# Sequence changes in a minibinder against a DUF2132 domain-containing protein

The target is a DUF2132 domain-containing protein from Enterobacterales.

Target sequence: MTAHTSKDPLHGVTLEMQVNALVARFGWVELGKRININCFKSDPSVKSSLKFLRRTPWARAEVEALYLDSMGDSAPVKPDDSAVDPWANSRRNKS

Starting binder sequence: SEEEEEEADALAYAAAIKLAMEEGLEEERNILENILIEFADDDKFIAKLGRKAKKKLAKSGKSKKEALKEVAKEVVKEAKKKKAAKS

This is the structural model for those sequences.
């Protein structure tokens, strides 16, 4: 049978990496608007968020879904530095 | 085992938060979430709160909304007691 470890679109992406990436992209304020949980709104920190998400499978699923939706357009977790690209799609600022 | 029961009880608390969101009880949801965040490192305390939530939600004769409001009041009371014991 096929190995299923690589079918996971989050393979190798820890919850901490997901939260760090979302905060870097959206900031805490916008992240809290997109996912309605208080760990992103009230004294937010990566540490407290991980504690809450680790205990809360339904909230973790929302974080994973947002991560995949917002990061799925990008290649691997590299900064997007395509400003000198003649095909300037980096100017699309849907966040 | 006791660890498995403790984890299941802690997950019951997380489920109560989800139920409060589904019932539209935003104040109660905020209370429950903030208490979980504040005491996240205390597995036994979170499990205790989860057991109280399960007990309230299992009682017949009350709606889920009424039971969740009682859960929120109970966990605030427990959190105040736990904070007071530190002083």
């Amino acid at each position: 049978m096929t190995a299923h470890t690589s079918k996971d679109p989050l393979h190798g992406v820890t919850l901490e990496m997901q939260v760090n990436a979302l905060v870097a992209r959206f900031g805490w304020v916008e992240l809290g608007k997109r996912i309605n949980i208080n760990c992103f709104k009230s004294d937010p920190s990566v540490k407290s968020s991980l504690k809450f998400l680790r205990r809360t499978p339904w909230a973790r699923a929302e974080v994973e879904a947002l991560y995949l939706d917002s990061m799925g357009d990008s290649a691997p977790v590299k900064p997007d530095d395509s400003a000198v690209d003649p095909w300037a799609n980096s100017r699309r600022n849907k966040s | 085992s006791e660890e498995e029961e403790e984890e299941a009880d802690a997950l019951a608390y997380a489920a109560a938060i989800k139920l409060a969101m589904e019932e539209g009880l935003e104040e109660e949801r905020n209370i429950l979430e903030n208490i979980l965040i504040e005491f996240a490192d205390d597995d036994k305390f979170i499990a205790k709160l989860g057991r109280k939530a399960k007990k309230k939600l299992a009682k017949s004769g009350k709606s889920k909304k009424e039971a969740l409001k009682e859960v929120a009041k109970e966990v605030v009371k427990e959190a105040k007691k736990k904070k007071a014991a530190k002083s």

All structures and binding effects described here are computed predictions rather than measurements, and real binding may differ.

## 1. K18→W, R29→S, E33→V

Together, K18→W, R29→S and E33→V are predicted to be strongly unfavorable for binding. In the starting binder, K18 rests against target W58, R29 hydrogen-bonds to target N36, and E33 bonds to the backbone of target N38 while touching target F52. The mutant cannot be placed reliably, so its contacts are unknown. Valine's inability to form a side-chain hydrogen bond may contribute. The starting sequence remains the working design.

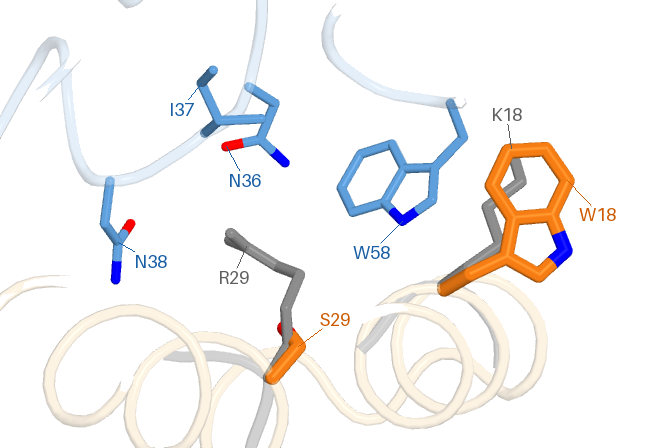
K18→W and R29→S, with the mutant laid onto the earlier pose, showing old side chains in gray, new ones in orange and target N36, I37, N38 and W58 in blue. The close-ups each come from a single predicted structure, whose polar contacts are dashed; some don't hold up in repeat predictions, and the text doesn't count them.

## 2. I17→V

Next to the working design, the I17→V mutant is expected to bind about equally well. Both side chains reach from binder helix 1 to target W58, suggesting that this hydrophobic contact can spare a methyl group. The change is not kept.

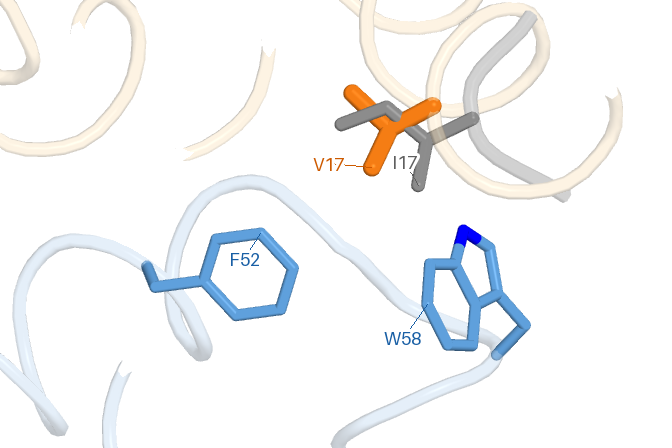
I17→V with target F52 and W58.

## 3. M21→Q, E33→Q, G61→K

In this binder, M21→Q, E33→Q and G61→K leave predicted binding essentially unaltered. Binder position 21 trades its contact with target W58 for a hydrogen bond to the backbone of target N36. Binder Q33 retains glutamate's bond to the target N38 backbone, and loop position 61 has no lasting contact in either form. Individual effects could be small or could cancel, and nothing is carried forward.

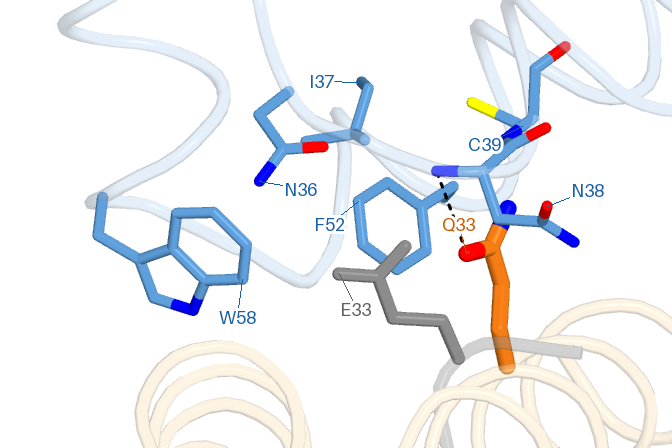
E33→Q with target N36, I37, N38, C39, F52 and W58.

## 4. D41→Y

D41→Y is computed to be roughly neutral for binding. The binder's loop aspartate forms a salt bridge with target K51, whereas tyrosine lies against that lysine. Binder N30 also loses its hydrogen bond to target N38. Contact with the aromatic ring may offset these polar losses. The working design retains D41.

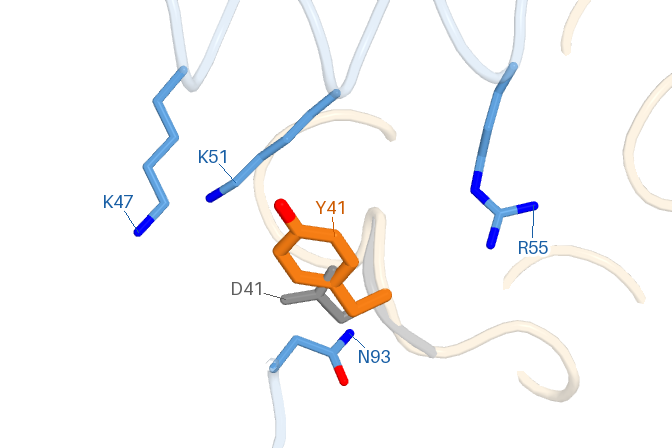
D41→Y with target K47, K51, R55 and N93, the old binder laid onto the new pose.

## 5. M21→Q, E22→D, R29→S

The mutant carrying M21→Q, E22→D and R29→S is predicted to bind better than the working design. Binder Q21 preserves methionine's contact with target W58 and adds a hydrogen bond to the target N36 backbone. Binder S29 gives up arginine's bond to target N36, but also removes a positive charge near target K41. Binder position 22 makes no consistent contact before or after.

Elsewhere, binder K18 gains a salt bridge with target E62, and binder N30 settles against target N38. Reduced repulsion and the new polar pairings plausibly help, although no single change can be credited. This mutant becomes the working design.

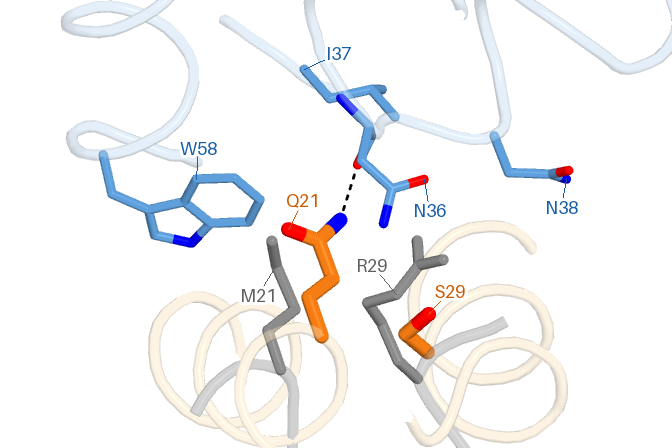
M21→Q and R29→S with target N36, I37, N38 and W58.

## 6. L11→I, E33→Y, D43→L

Combining L11→I, E33→Y and D43→L reduces modelled binding. Binder position 11 still meets target P57. Binder Y33 touches target N38, C39, S42 and F52, but lacks glutamate's hydrogen bonds to the N38 and C39 backbone. Binder L43 only grazes target R55, with which aspartate forms a salt bridge, and the bridge from binder K18 to target E62 also disappears. Nonpolar contact seems a poor substitute for these pairings, and the mutant is set aside.

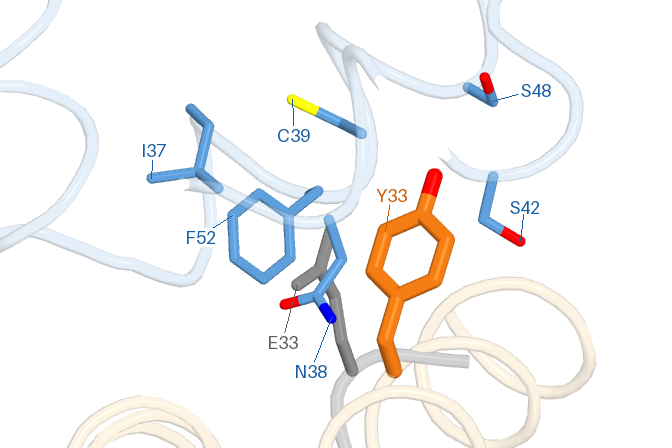
E33→Y with target I37, N38, C39, S42, S48 and F52.

## 7. L11→Q, A15→I, I46→K

The set L11→Q, A15→I and I46→K is expected to be highly unfavorable for binding. Binder position 11 stays against target P57, and position 15 still only brushes target W58. The clearest difference is in binder helix 3, where I46 lies against target R55 and lysine instead brings a like charge close to it. Repulsion is a reasonable inference, though this change is not tested alone. The working design stands.

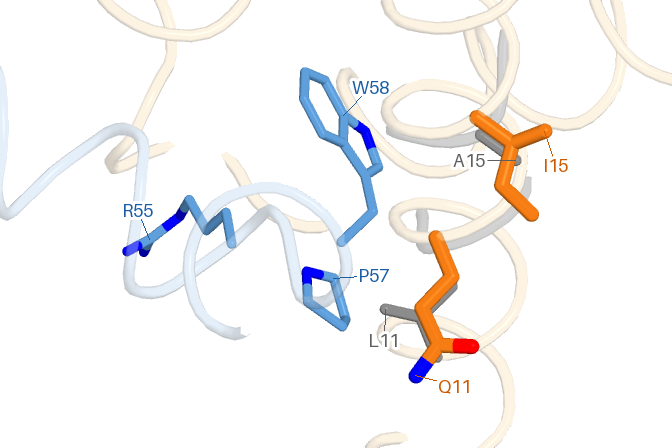
L11→Q and A15→I with target R55, P57 and W58.

## 8. L11→V, E33→R, L36→M

Relative to the working design, the L11→V, E33→R, L36→M mutant is predicted to bind far worse. Beforehand, binder L11 touches target P57, E33 bonds to the backbone of target N38 and C39, and L36 sits against target F52 and R55. No dependable arrangement of the mutant complex emerges. A long, cationic arginine may fit poorly where glutamate meets the backbone, but the cause is unresolved. All three changes are dropped.

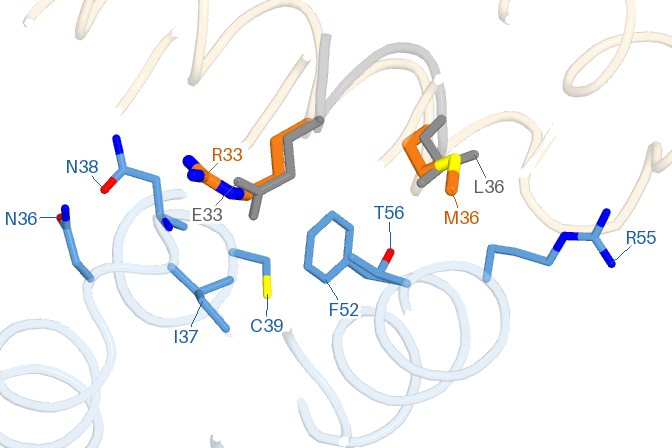
E33→R and L36→M with target N36, I37, N38, C39, F52, R55 and T56.

## 9. K18→W, Q21→S, N30→T

In this binder, K18→W, Q21→S and N30→T lower computed binding. Binder W18 still contacts target W58 but cannot reproduce lysine's salt bridge with target E62. Binder S21 hydrogen-bonds to target N36, yet lacks glutamine's bond to that residue's backbone and its contact with target W58. Binder position 30 remains against target N38. The lost charge pair and shorter reach may explain the decline, and the changes are not adopted.

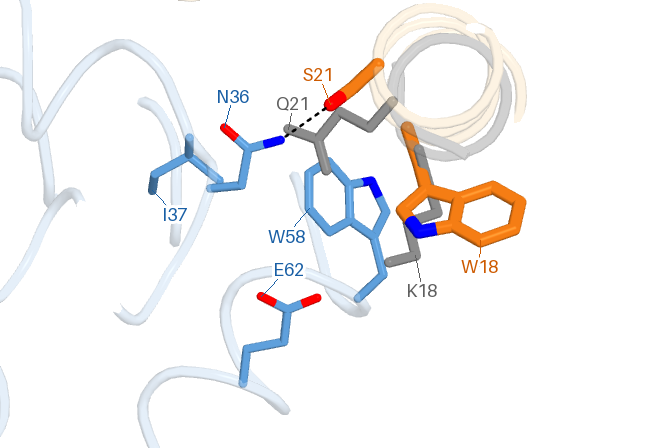
Q21→S and K18→W with target N36, I37, W58 and E62.

## 10. E33→Q

On its own, E33→Q is predicted to be favorable for binding. This binder helix 2 residue keeps its hydrogen bond to the target N38 backbone and its contacts with target N38 and F52. It no longer touches target I37 or bonds to target C39, and binder I17 loses contact with target F52, so the contacts do not explain the gain. A neutral amide may be cheaper to bury than a carboxylate. The same change accompanies no net gain in mutant 3, so its benefit may depend on the surrounding sequence. Q33 enters the working design.

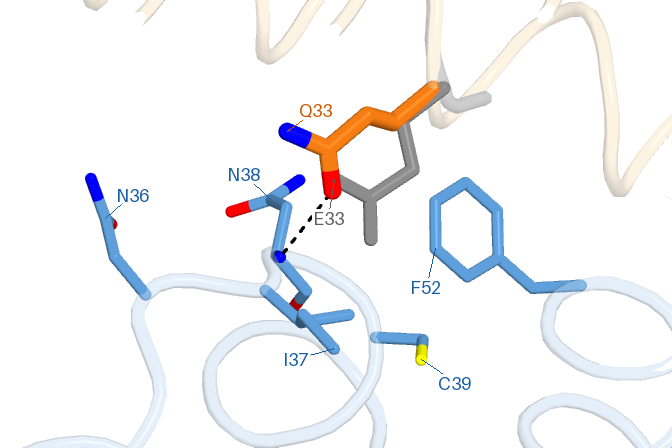
E33→Q with target N36, I37, N38, C39 and F52.

## 11. A14→L, E26→S, I46→Q

With A14→L, E26→S and I46→Q, the mutant is expected to bind much worse than the working design. Binder A14 normally sits against target T56, with a backbone hydrogen bond to target W58. Binder E26 bonds to target N36, and binder I46 contacts target R55. The mutant's placement is too uncertain to assign contacts. Leucine may crowd the close approach that alanine allows, although either other change could contribute. None is retained.

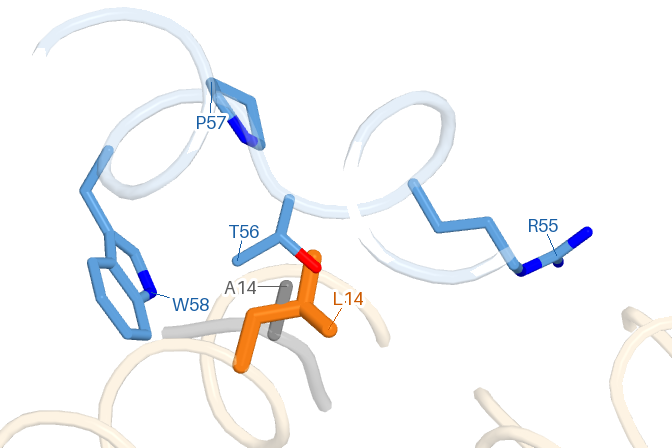
A14→L with target R55, T56, P57 and W58.

## 12. A15→N, E26→D, A40→L

Introducing A15→N, E26→D and A40→L sharply reduces predicted binding. Binder position 15 remains marginal to target W58, and loop residue L40 keeps alanine's contact with target K51 and backbone bond to target R55. The shorter binder D26 loses the hydrogen bond to target N36. Binder I37 also parts from target S48, while binder N30 gains a bond to target N38. Lost reach and added loop bulk may matter, but these modest shifts hardly explain so large a drop. The working design is unchanged.

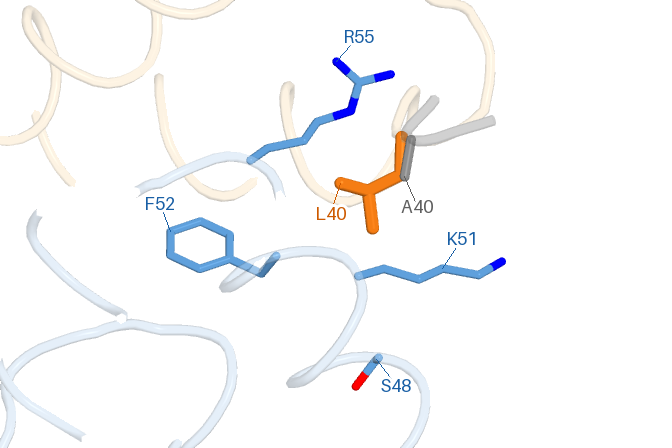
A40→L with target S48, K51, F52 and R55.

## 13. Q21→P, L36→M, E70→D

Jointly, Q21→P, L36→M and E70→D are modelled as unfavorable for binding. Binder P21 loses glutamine's contacts with target N36 and W58, including the backbone hydrogen bond, and binder K18 loses its bridge to target E62. Proline may also distort helix 1. Binder M36 meets target F52 and R55 as leucine does, binder I17 regains target F52, and binder position 70 stays out of the interface. The mutant is not carried forward.

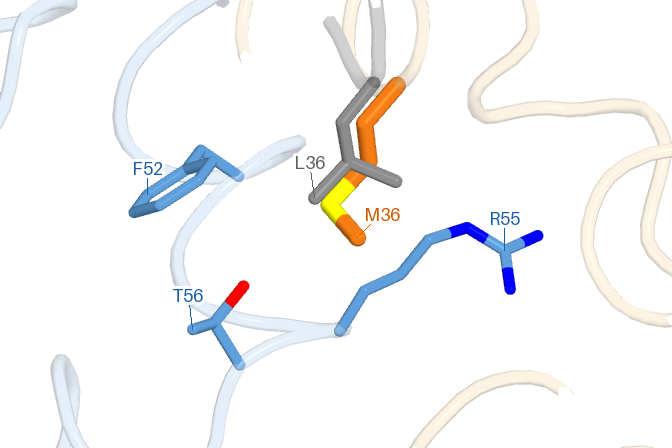
L36→M with target F52, R55 and T56.

## 14. A20→V, K48→R, K56→R

Next to the working design, the A20→V, K48→R, K56→R mutant is computed to bind better. Binder position 20 lies in helix 1 and the other two in helix 3, and none engages the target consistently before or after. Direct contacts therefore offer no explanation, although an effect on the binder's own fold is possible. All three changes join the working design.

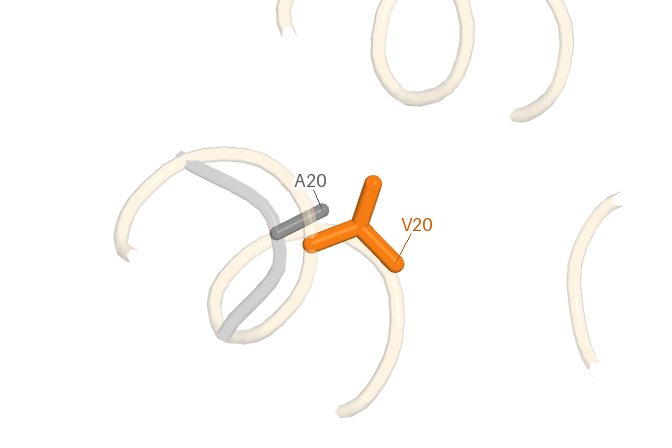
A20→V, with no target residue near enough to be drawn.

## 15. K55→R

In this binder, K55→R does not appreciably alter predicted binding. Neither lysine nor arginine at this helix 3 position holds a contact with the target, and the charge is conserved, which is consistent with the outcome. The binder keeps K55.

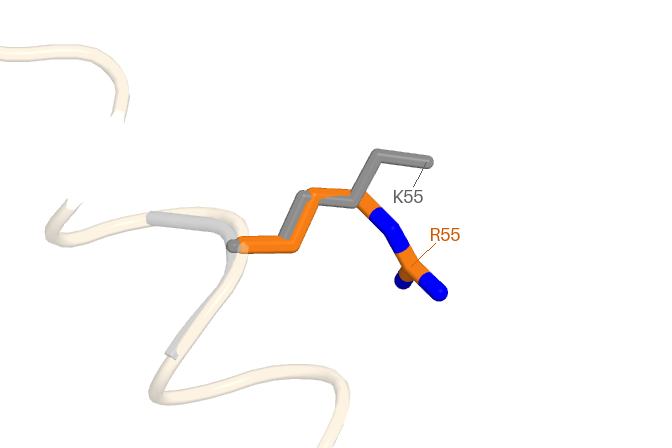
Binder K55→R, with no target residue within drawing range.

## 16. L11→F, E26→G, N30→Q

The combination of L11→F, E26→G and N30→Q is expected to be unfavorable for binding. Binder positions 11 and 30 keep their respective contacts with target P57 and N38. Binder G26 has no side chain to bond with target N36, and binder I37 loses touch with target K51. The missing hydrogen bond and glycine's tendency to loosen helices are possible causes. The changes are discarded.

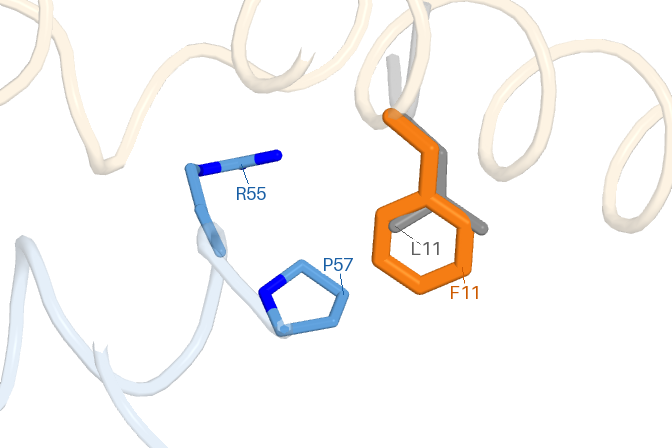
L11→F with target R55 and P57.

## 17. A10→I, E27→K, K81→A

The A10→I, E27→K, K81→A mutant is predicted to bind worse than the working design. Binder A10 scarcely reaches target R55, whereas I10 lies against it. That arginine gains a salt bridge with binder E7 but loses contact with binder I46. Binder positions 27 and 81 have no persistent target contact in either form. Drawing target R55 toward helix 1 may be a poor trade, though indirect effects of the other changes cannot be excluded. The working design is retained.

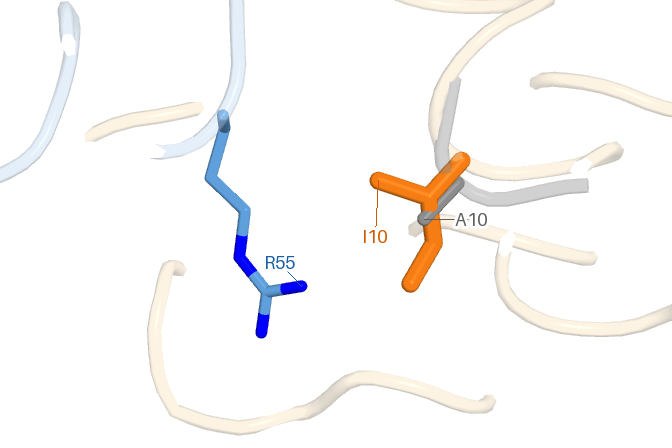
A10→I with target R55.

## Final design and interface preferences

The best design overall is mutant 14, which carries A20→V, M21→Q, E22→D, R29→S, E33→Q, K48→R and K56→R. It is predicted to bind far better than the starting binder, and its interface is modelled with confidence.

Final binder sequence: SEEEEEEADALAYAAAIKLVQDEGLEEESNILQNILIEFADDDKFIARLGRKAKKRLAKSGKSKKEALKEVAKEVVKEAKKKKAAKS

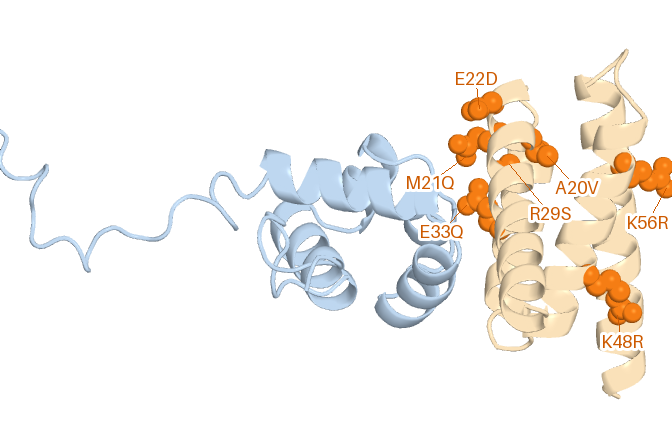
The whole final complex, with the target in pale blue, the binder in pale orange and side chains that differ from the start as orange spheres.

The predictions favor a hydrophobic center bordered by specific polar pairings. On binder helix 1, L11, a small A14 and an aliphatic residue at 17 cover target T56, P57 and W58, while binder K18 both touches W58 and pairs with target E62. Binder L36, I37, A40 and I46 supply nonpolar surface for target S48, K51, F52 and R55, and an acidic binder D43 complements that arginine.

Along target N36 to N38, the predictions favor hydrogen-bonding side chains with sufficient reach. Binder Q21 and Q33 engage the backbone, supported by binder E26, N30 and N34. Glutamine at 33 is the only gain traced to a single change.

The features to avoid are less certain, because they come from combined changes. Weaker predicted binding accompanies bulk at binder positions 10, 14 or 40, proline or serine at 21, shorter residues at 26, and valine, tyrosine or arginine at 33. The predictions also favor preserving the salt bridges of binder K18 and D43, and keeping positive binder side chains away from target K41 and R55.